The target was ZapA, a cell division protein from Alphaproteobacteria. Its site was a mostly helical surface, with a hydrophobic patch flanked by acidic side chains on one side and an arginine on the other.

Target sequence: MGKVSINVNGRAFAVGCEDGEESAVAELGEQFNAHVCELAEQVGQIGDLRLFLMAALVLADELREAKRTCAGFEAQMTDSQSANAEGARKNNALAQSAAHALNEAAGRIEKLANQLDNDESA

Starting design, a 68-residue minibinder: SSAAVIAQALKLRKMQRELRALQIMLQLEKDGPAGPDDPDVQEFEGVVDKFAAKVEANEAILEALKAS

Here is the predicted structure of the unmutated complex.
Amino acid sequence: MGKVSINVNGRAFAVGCEDGEESAVAELGEQFNAHVCELAEQVGQIGDLRLFLMAALVLADELREAKRTCAGFEAQMTDSQSANAEGARKNNALAQSAAHALNEAAGRIEKLANQLDNDESA
Amino acid sequence: SSAAVIAQALKLRKMQRELRALQIMLQLEKDGPAGPDDPDVQEFEGVVDKFAAKVEANEAILEALKAS
């Protein structure tokens, strides 16, 4: 069981991960922190809960848009399968892989947002 | 120019996403335990309103660039 320290808006968080996934989790943390810091620059330090939820909602919306794009590729690849199955198969596999990765990220963010909301309602 | 229009459109799309997130959060707080009359919620609404004004200004910039 690995562990990674992620810095978000100047606060450190310890995140558990599988062995060998430390660099990947650190990269996700850096990407998330960039979103949070950018939002804080635009709207001010309105509180970590608000900023983190904002970032999560923005990422969820980006994921939704990316899913529409991937669905478009899959539809396009399906139409092309009658003409060129090898090319369509490669493109469809790439689109599904991207959609899976983005959906996983959104799910983890939604879980965090729910945990923060439960804490706030207590 | 085409490059300027594209850059502004991308900036605007990003700001619109951010505004939607702020509006969702504001509504959640208004519907939640704090409610619309809570002073902290009112202050947050002010932040959302200021950001919405920025989005409107950037929409106007995009329209001006398209016309030139």
């Amino acid at each position: 069981m690995g562990k990674v320290s992620i810095n978000v808006n100047g606060r450190a968080f310890a995140v558990g991960c599988e062995d060998g996934e430390e660099s990947a989790v650190a990269e996700l943390g850096e990407q998330f922190n960039a979103h949070v810091c950018e939002l804080a620059e635009q709207v001010g330090q309105i509180g970590d809960l608000r900023l983190f939820l904002m970032a999560a909602l923005v990422l969820a919306d980006e994921l939704r848009e990316a899913k529409r794009t991937c669905a478009g590729f899959e539809a396009q690849m399906t139409d092309s399968q009658s003409a060129n199955a090898e090319g369509a198969r490669k493109n469809n596999a790439l689109a599904q892989s991207a959609a899976h990765a983005l959906n996983e990220a959104a799910g983890r963010i939604e879980k965090l947002a729910n945990q923060l909301d439960n804490d706030e309602s207590a | 120019s085409s490059a300027a229009v594209i850059a502004q459109a991308l900036k605007l799309r990003k700001m619109q996403r951010e505004l939607r997130a702020l509006q969702i959060m504001l509504q959640l707080e208004k519907d939640g335990p704090a409610g619309p009359d809570d002073p902290d919620v009112q202050e947050f609404e002010g932040v959302v309103d200021k950001f919405a004004a920025k989005v409107e200004a950037n929409e106007a910039i995009l329209e001006a660039l398209k016309a030139s």

The binder's first helix lay across the patch and paired with the flanking charges, while its second covered the edge around target Val43 and Ile46. All structures and binding outcomes here were computed, and none was measured.

The binder with glutamate 18 to tryptophan was predicted to match the starting design, which stayed in place. On the first helix, Glu18 had touched target Leu39 while lying near the like charge of Glu38. The tryptophan removed that charge and reached target Met54 and Val58 as well, to no evident benefit.

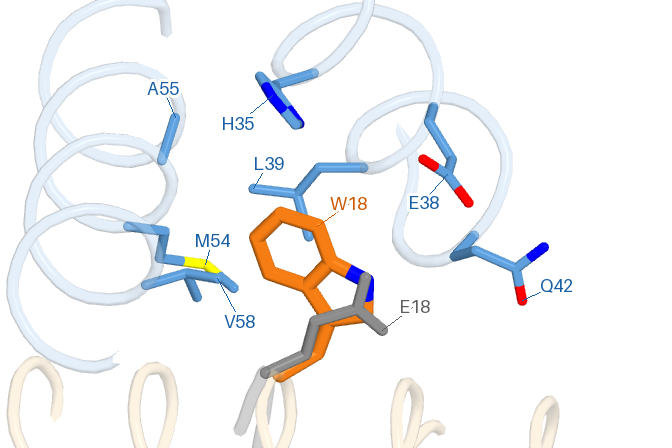
Glutamate 18 to tryptophan, with the old side chain gray, the new one orange and target residues, including Glu38, Leu39, Met54 and Val58, blue. In every panel, a dashed line is a polar contact in that particular model; the discussion ignores those that don't recur across predictions.

Glutamate 18 to phenylalanine gave parity in predicted affinity and was not kept. The ring met target Glu38, Leu39, Gln42 and Val58, while small gains and losses appeared elsewhere. Extra aromatic surface here seemed to count for little.

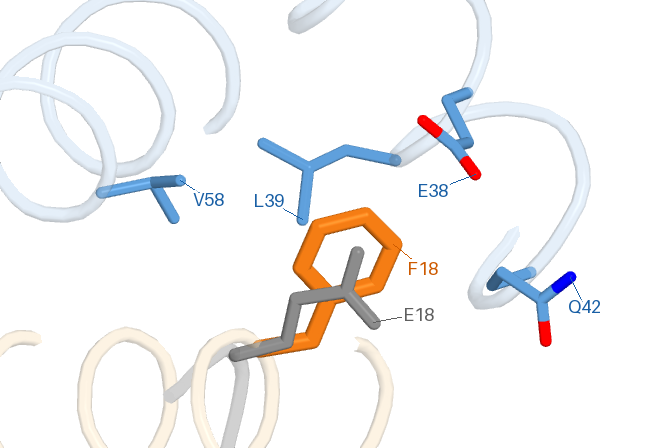
Glutamate 18 to phenylalanine, beside target Glu38, Leu39, Gln42 and Val58.

The alanine 3 to proline variant behaved as an improved binder in the predictions and became the best design so far. Neither residue made steady contact with the target, so the contacts did not explain the gain. Proline is often tolerated at the start of a helix, where this one sat.

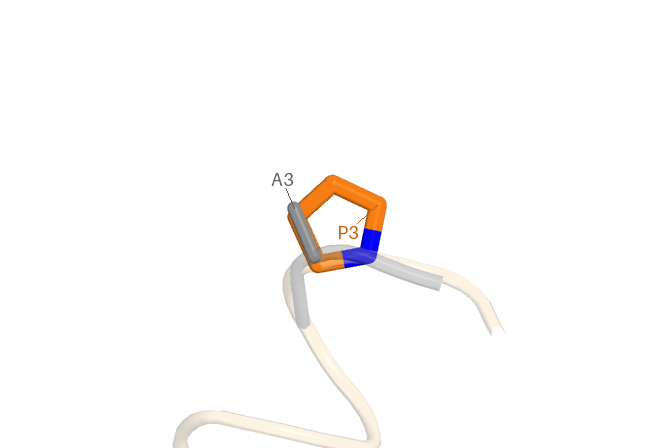
Alanine 3 to proline, with no target residue close enough to be drawn.

The binder with glutamate 29 to leucine was predicted to fall far short of the best design so far and was dropped. Glu29 had formed a salt bridge with target Arg50, and the variant could not be placed reliably on the target. Leucine offers neither charge nor side-chain hydrogen bonding, so an anchor had probably been lost.

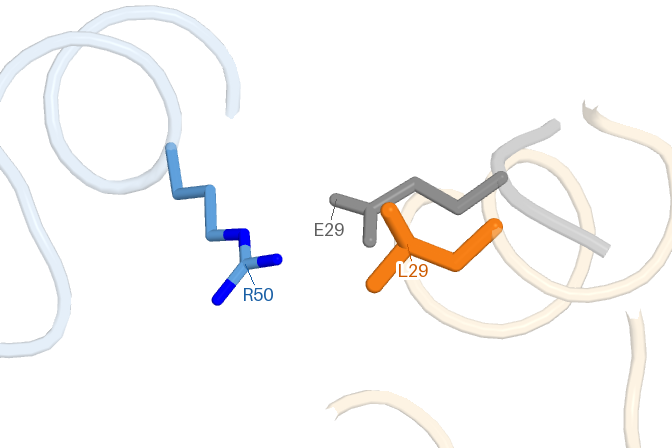
Glutamate 29 to leucine, shown with target Arg50.

Arginine 13 to methionine left predicted affinity about level and was not adopted. The salt bridge to target Glu65 disappeared, as did one between binder Arg17 and target Glu62, and methionine found no steady partner. The charge at position 13 appeared dispensable.

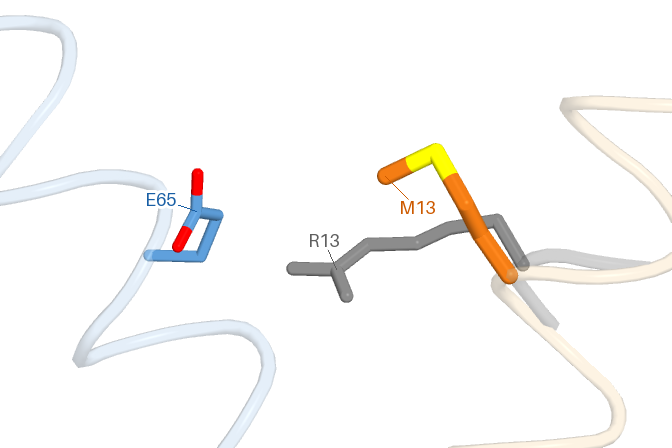
Arginine 13 to methionine, shown with target Glu65.

The lysine 14 to arginine variant was modelled as a compromised binder and was set aside. Lys14 had formed a salt bridge with target Glu38, whereas arginine only grazed target His35. The charge was unchanged, suggesting that side-chain shape mattered to this pairing.

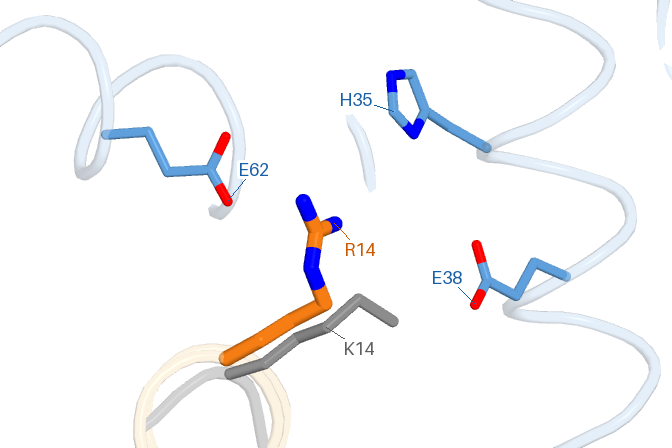
Lysine 14 to arginine, with target His35, Glu38 and Glu62.

The binder with lysine 14 to histidine, phenylalanine 51 to histidine and lysine 54 to histidine was predicted to underperform the best design so far by a wide margin. His14 touched target Glu38, but with a hydrogen bond in place of the salt bridge. On the second helix, His51 only brushed target Gln42 and Val43, where phenylalanine had rested against Val43, and position 54 lost its faint contact with target Gln42. No single replacement could be blamed, and none was kept.

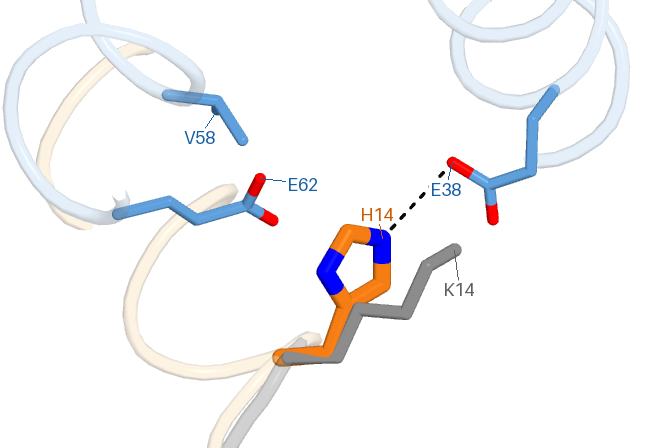
Lysine 14 to histidine, with the old binder laid onto the new pose beside target Glu38, Val58 and Glu62.

Glutamate 29 to glutamine brought a loss of predicted affinity and was rejected. The salt bridge with target Arg50 became a hydrogen bond, and binder Phe44 lost touch with target Ile46. Glutamine keeps roughly the shape of glutamate, which pointed to the value of the negative charge.

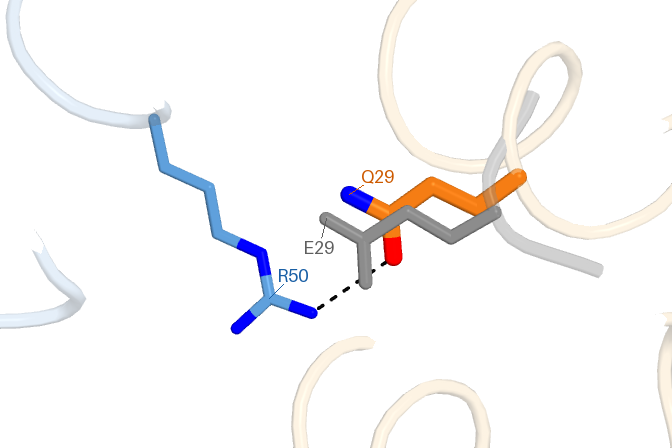
Glutamate 29 to glutamine, beside target Arg50.

The phenylalanine 44 to leucine variant was computed to be an improved binder and was carried forward. From the second helix, Phe44 had lain against target Ile46 and Arg50. Leucine touched only the arginine, and binder Asp40 lost its salt bridge to that residue, so the contacts offered no reason for the gain.

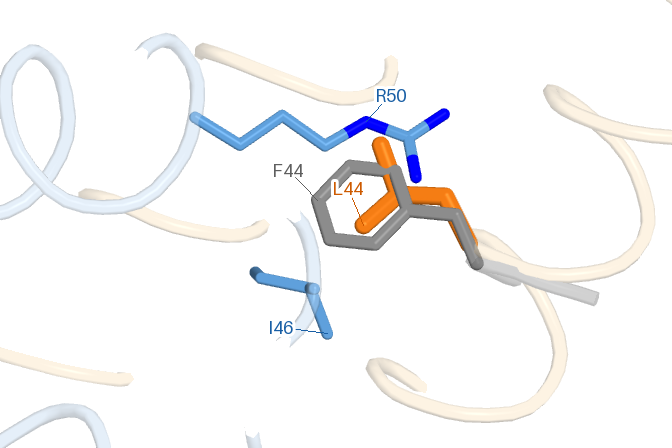
Phenylalanine 44 to leucine, with target Ile46 and Arg50.

The binder with methionine 25 to isoleucine, leucine 44 to phenylalanine and aspartate 49 to asparagine was predicted to outbind the best design so far, and took its place. Met25 had touched target Arg50 and Leu53, whereas Ile25 sat on the wholly hydrophobic surface of Leu53, Met54 and Leu57. The restored Phe44 regained target Ile46, and binder Asp40 exchanged a backbone hydrogen bond with target Arg50 for a salt bridge. Position 49 had no steady contact before or after. Isoleucine plausibly suited the patch, but this step did not isolate its effect.

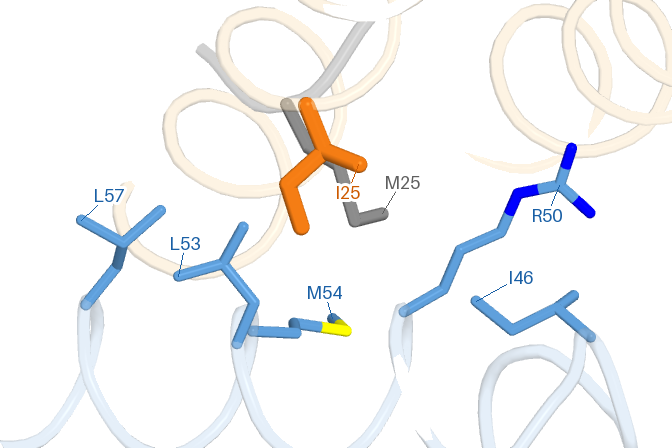
Methionine 25 to isoleucine, with target Ile46, Arg50, Leu53, Met54 and Leu57.

Glutamine 42 to lysine, on the binder's second helix, produced parity in predicted affinity and was not retained. Neither side chain engaged the target steadily, consistent with a position outside the interface.

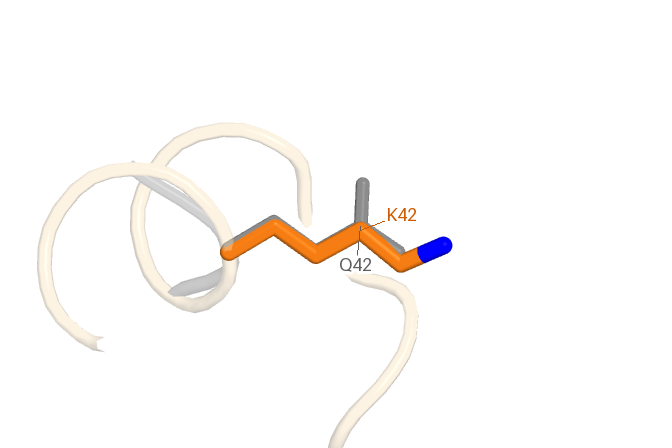
Binder glutamine 42 to lysine, with no target residue near enough to be drawn.

The variant with glutamate 18 to isoleucine, alanine 21 to valine and asparagine 49 to glutamate behaved as a weaker binder in the predictions and was discarded. Position 18 kept target Leu39 but lost Met54, and position 49 still had no steady partner. Val21 added target Val58 to alanine's contacts with Met54 and Leu57. Nearby, binder Leu22 gained target Val43, while binder Ile24 lost target Leu57. The branched valine may have disturbed the seating of the helix, though it was not tested alone.

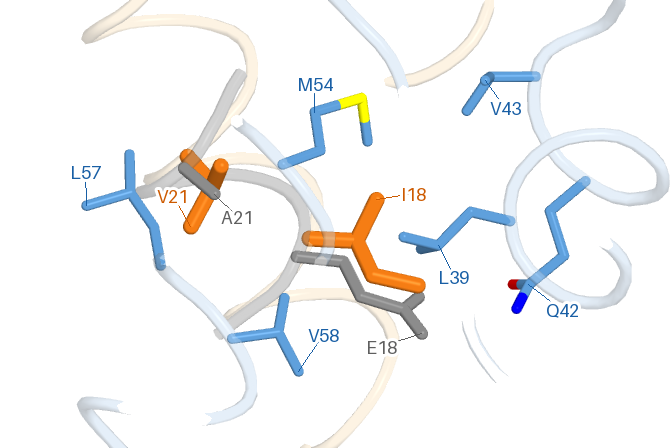
Glutamate 18 to isoleucine and alanine 21 to valine, with target residues including Leu39, Met54, Leu57 and Val58.

The binder with phenylalanine 44 to glutamine was predicted to underperform the best design so far, so Phe44 stayed. Glutamine lay against target Arg50 and hydrogen-bonded to it, but gave up Ile46. Leucine had also lost that contact and fared well, so the likelier cause was the loss of hydrophobic character.

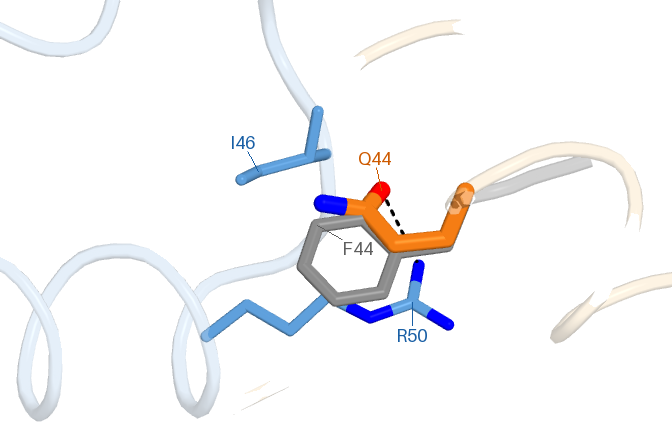
Phenylalanine 44 to glutamine, with target Ile46 and Arg50.

Combining glutamate 18 to valine, alanine 21 to tryptophan and glutamate 29 to aspartate led to a large loss of predicted affinity, and the step was not kept. Positions 18 and 21 both lost target Met54, with the tryptophan lying over Leu57, Val58 and Asp61. Asp29 preserved the salt bridge to target Arg50. Binder Ile25 and Val47 gained contacts, but Lys14 lost its bridge to target Glu38, and binder Arg17 no longer rested on target Val58 and Glu62. Crowding at position 21 was a plausible cause, although the other replacements could have contributed.

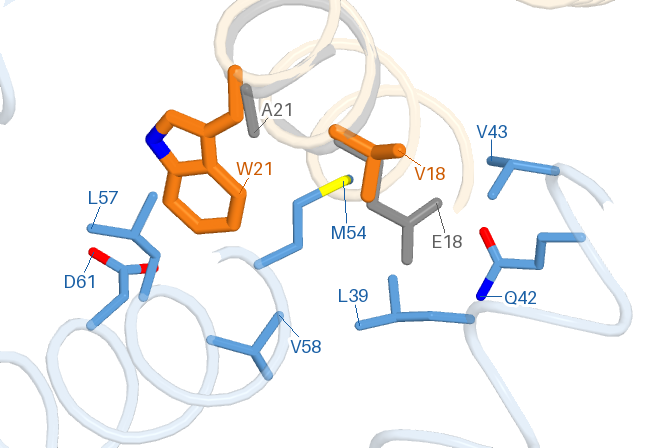
Alanine 21 to tryptophan and glutamate 18 to valine, with the old binder laid onto the new pose near target Leu39, Met54, Leu57, Val58 and Asp61.

The variant with arginine 13 to tyrosine, leucine 22 to lysine and isoleucine 25 to tryptophan was modelled as a severely compromised binder and was dropped. No dependable bound arrangement emerged. Previously, Arg13 had paired with target Glu65, Leu22 had touched target Met54, and Ile25 had covered target Leu53, Met54 and Leu57. Charge and bulk over the hydrophobic patch were the likelier culprits, since position 13 had tolerated methionine, but the effects could not be separated.

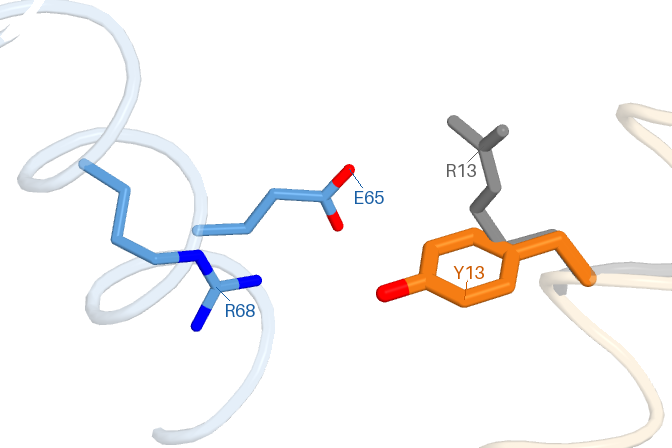
Arginine 13 to tyrosine, with the variant laid onto the earlier design's pose beside target Glu65 and Arg68.

The binder with phenylalanine 51 to tyrosine was predicted to match the best design so far, and Phe51 remained. Either ring rested against target Val43, and the added hydroxyl found no new partner.

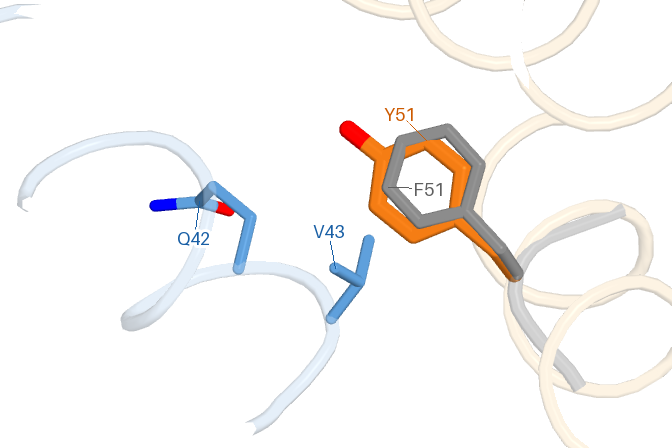
Phenylalanine 51 to tyrosine, beside target Gln42 and Val43.

The best design overall carried alanine 3 to proline, methionine 25 to isoleucine and aspartate 49 to asparagine. It was predicted to bind far better than the starting design, with a confidently modelled interface.

Final sequence: SSPAVIAQALKLRKMQRELRALQIILQLEKDGPAGPDDPDVQEFEGVVNKFAAKVEANEAILEALKAS

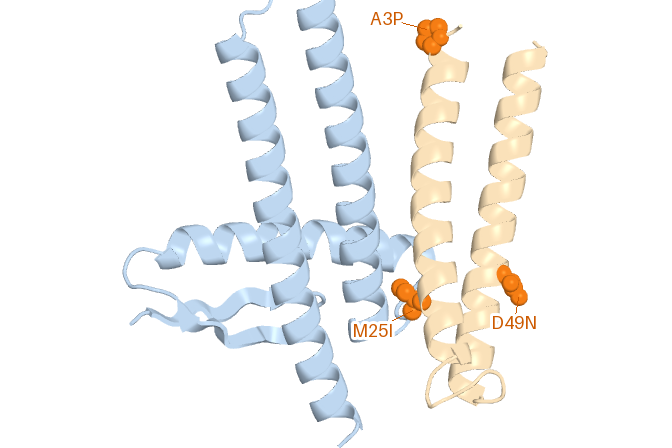
The whole final complex, with the target pale blue, the binder pale orange and the side chains that differ from the start as orange spheres.

The predictions favored a first helix with compact hydrophobic side chains, Ala21, Leu22, Ile24 and Ile25, over target Leu53, Met54 and Leu57. On the second helix, they favored leucine or phenylalanine at position 44 against target Arg50, and accepted phenylalanine or tyrosine at position 51 against target Val43, with binder Val47 covering target Ile46. Binder Pro3 helped from outside the interface.

Among the charges, the clearest preferences were for Glu29 opposite target Arg50 and Lys14 opposite target Glu38. Binder Arg17 and Arg20 paired with the acidic cluster around target Asp61, and binder Asp40 with target Arg50, though these positions were never varied. Positions 13 and 18 tolerated the single replacements tried. The predictions argued against neutralizing position 29, or placing arginine at 14 or glutamine at 44. On the less certain evidence of combined replacements, they also disfavored added bulk at 21 or 25, a charge at 22, and histidines at 14, 51 and 54 together.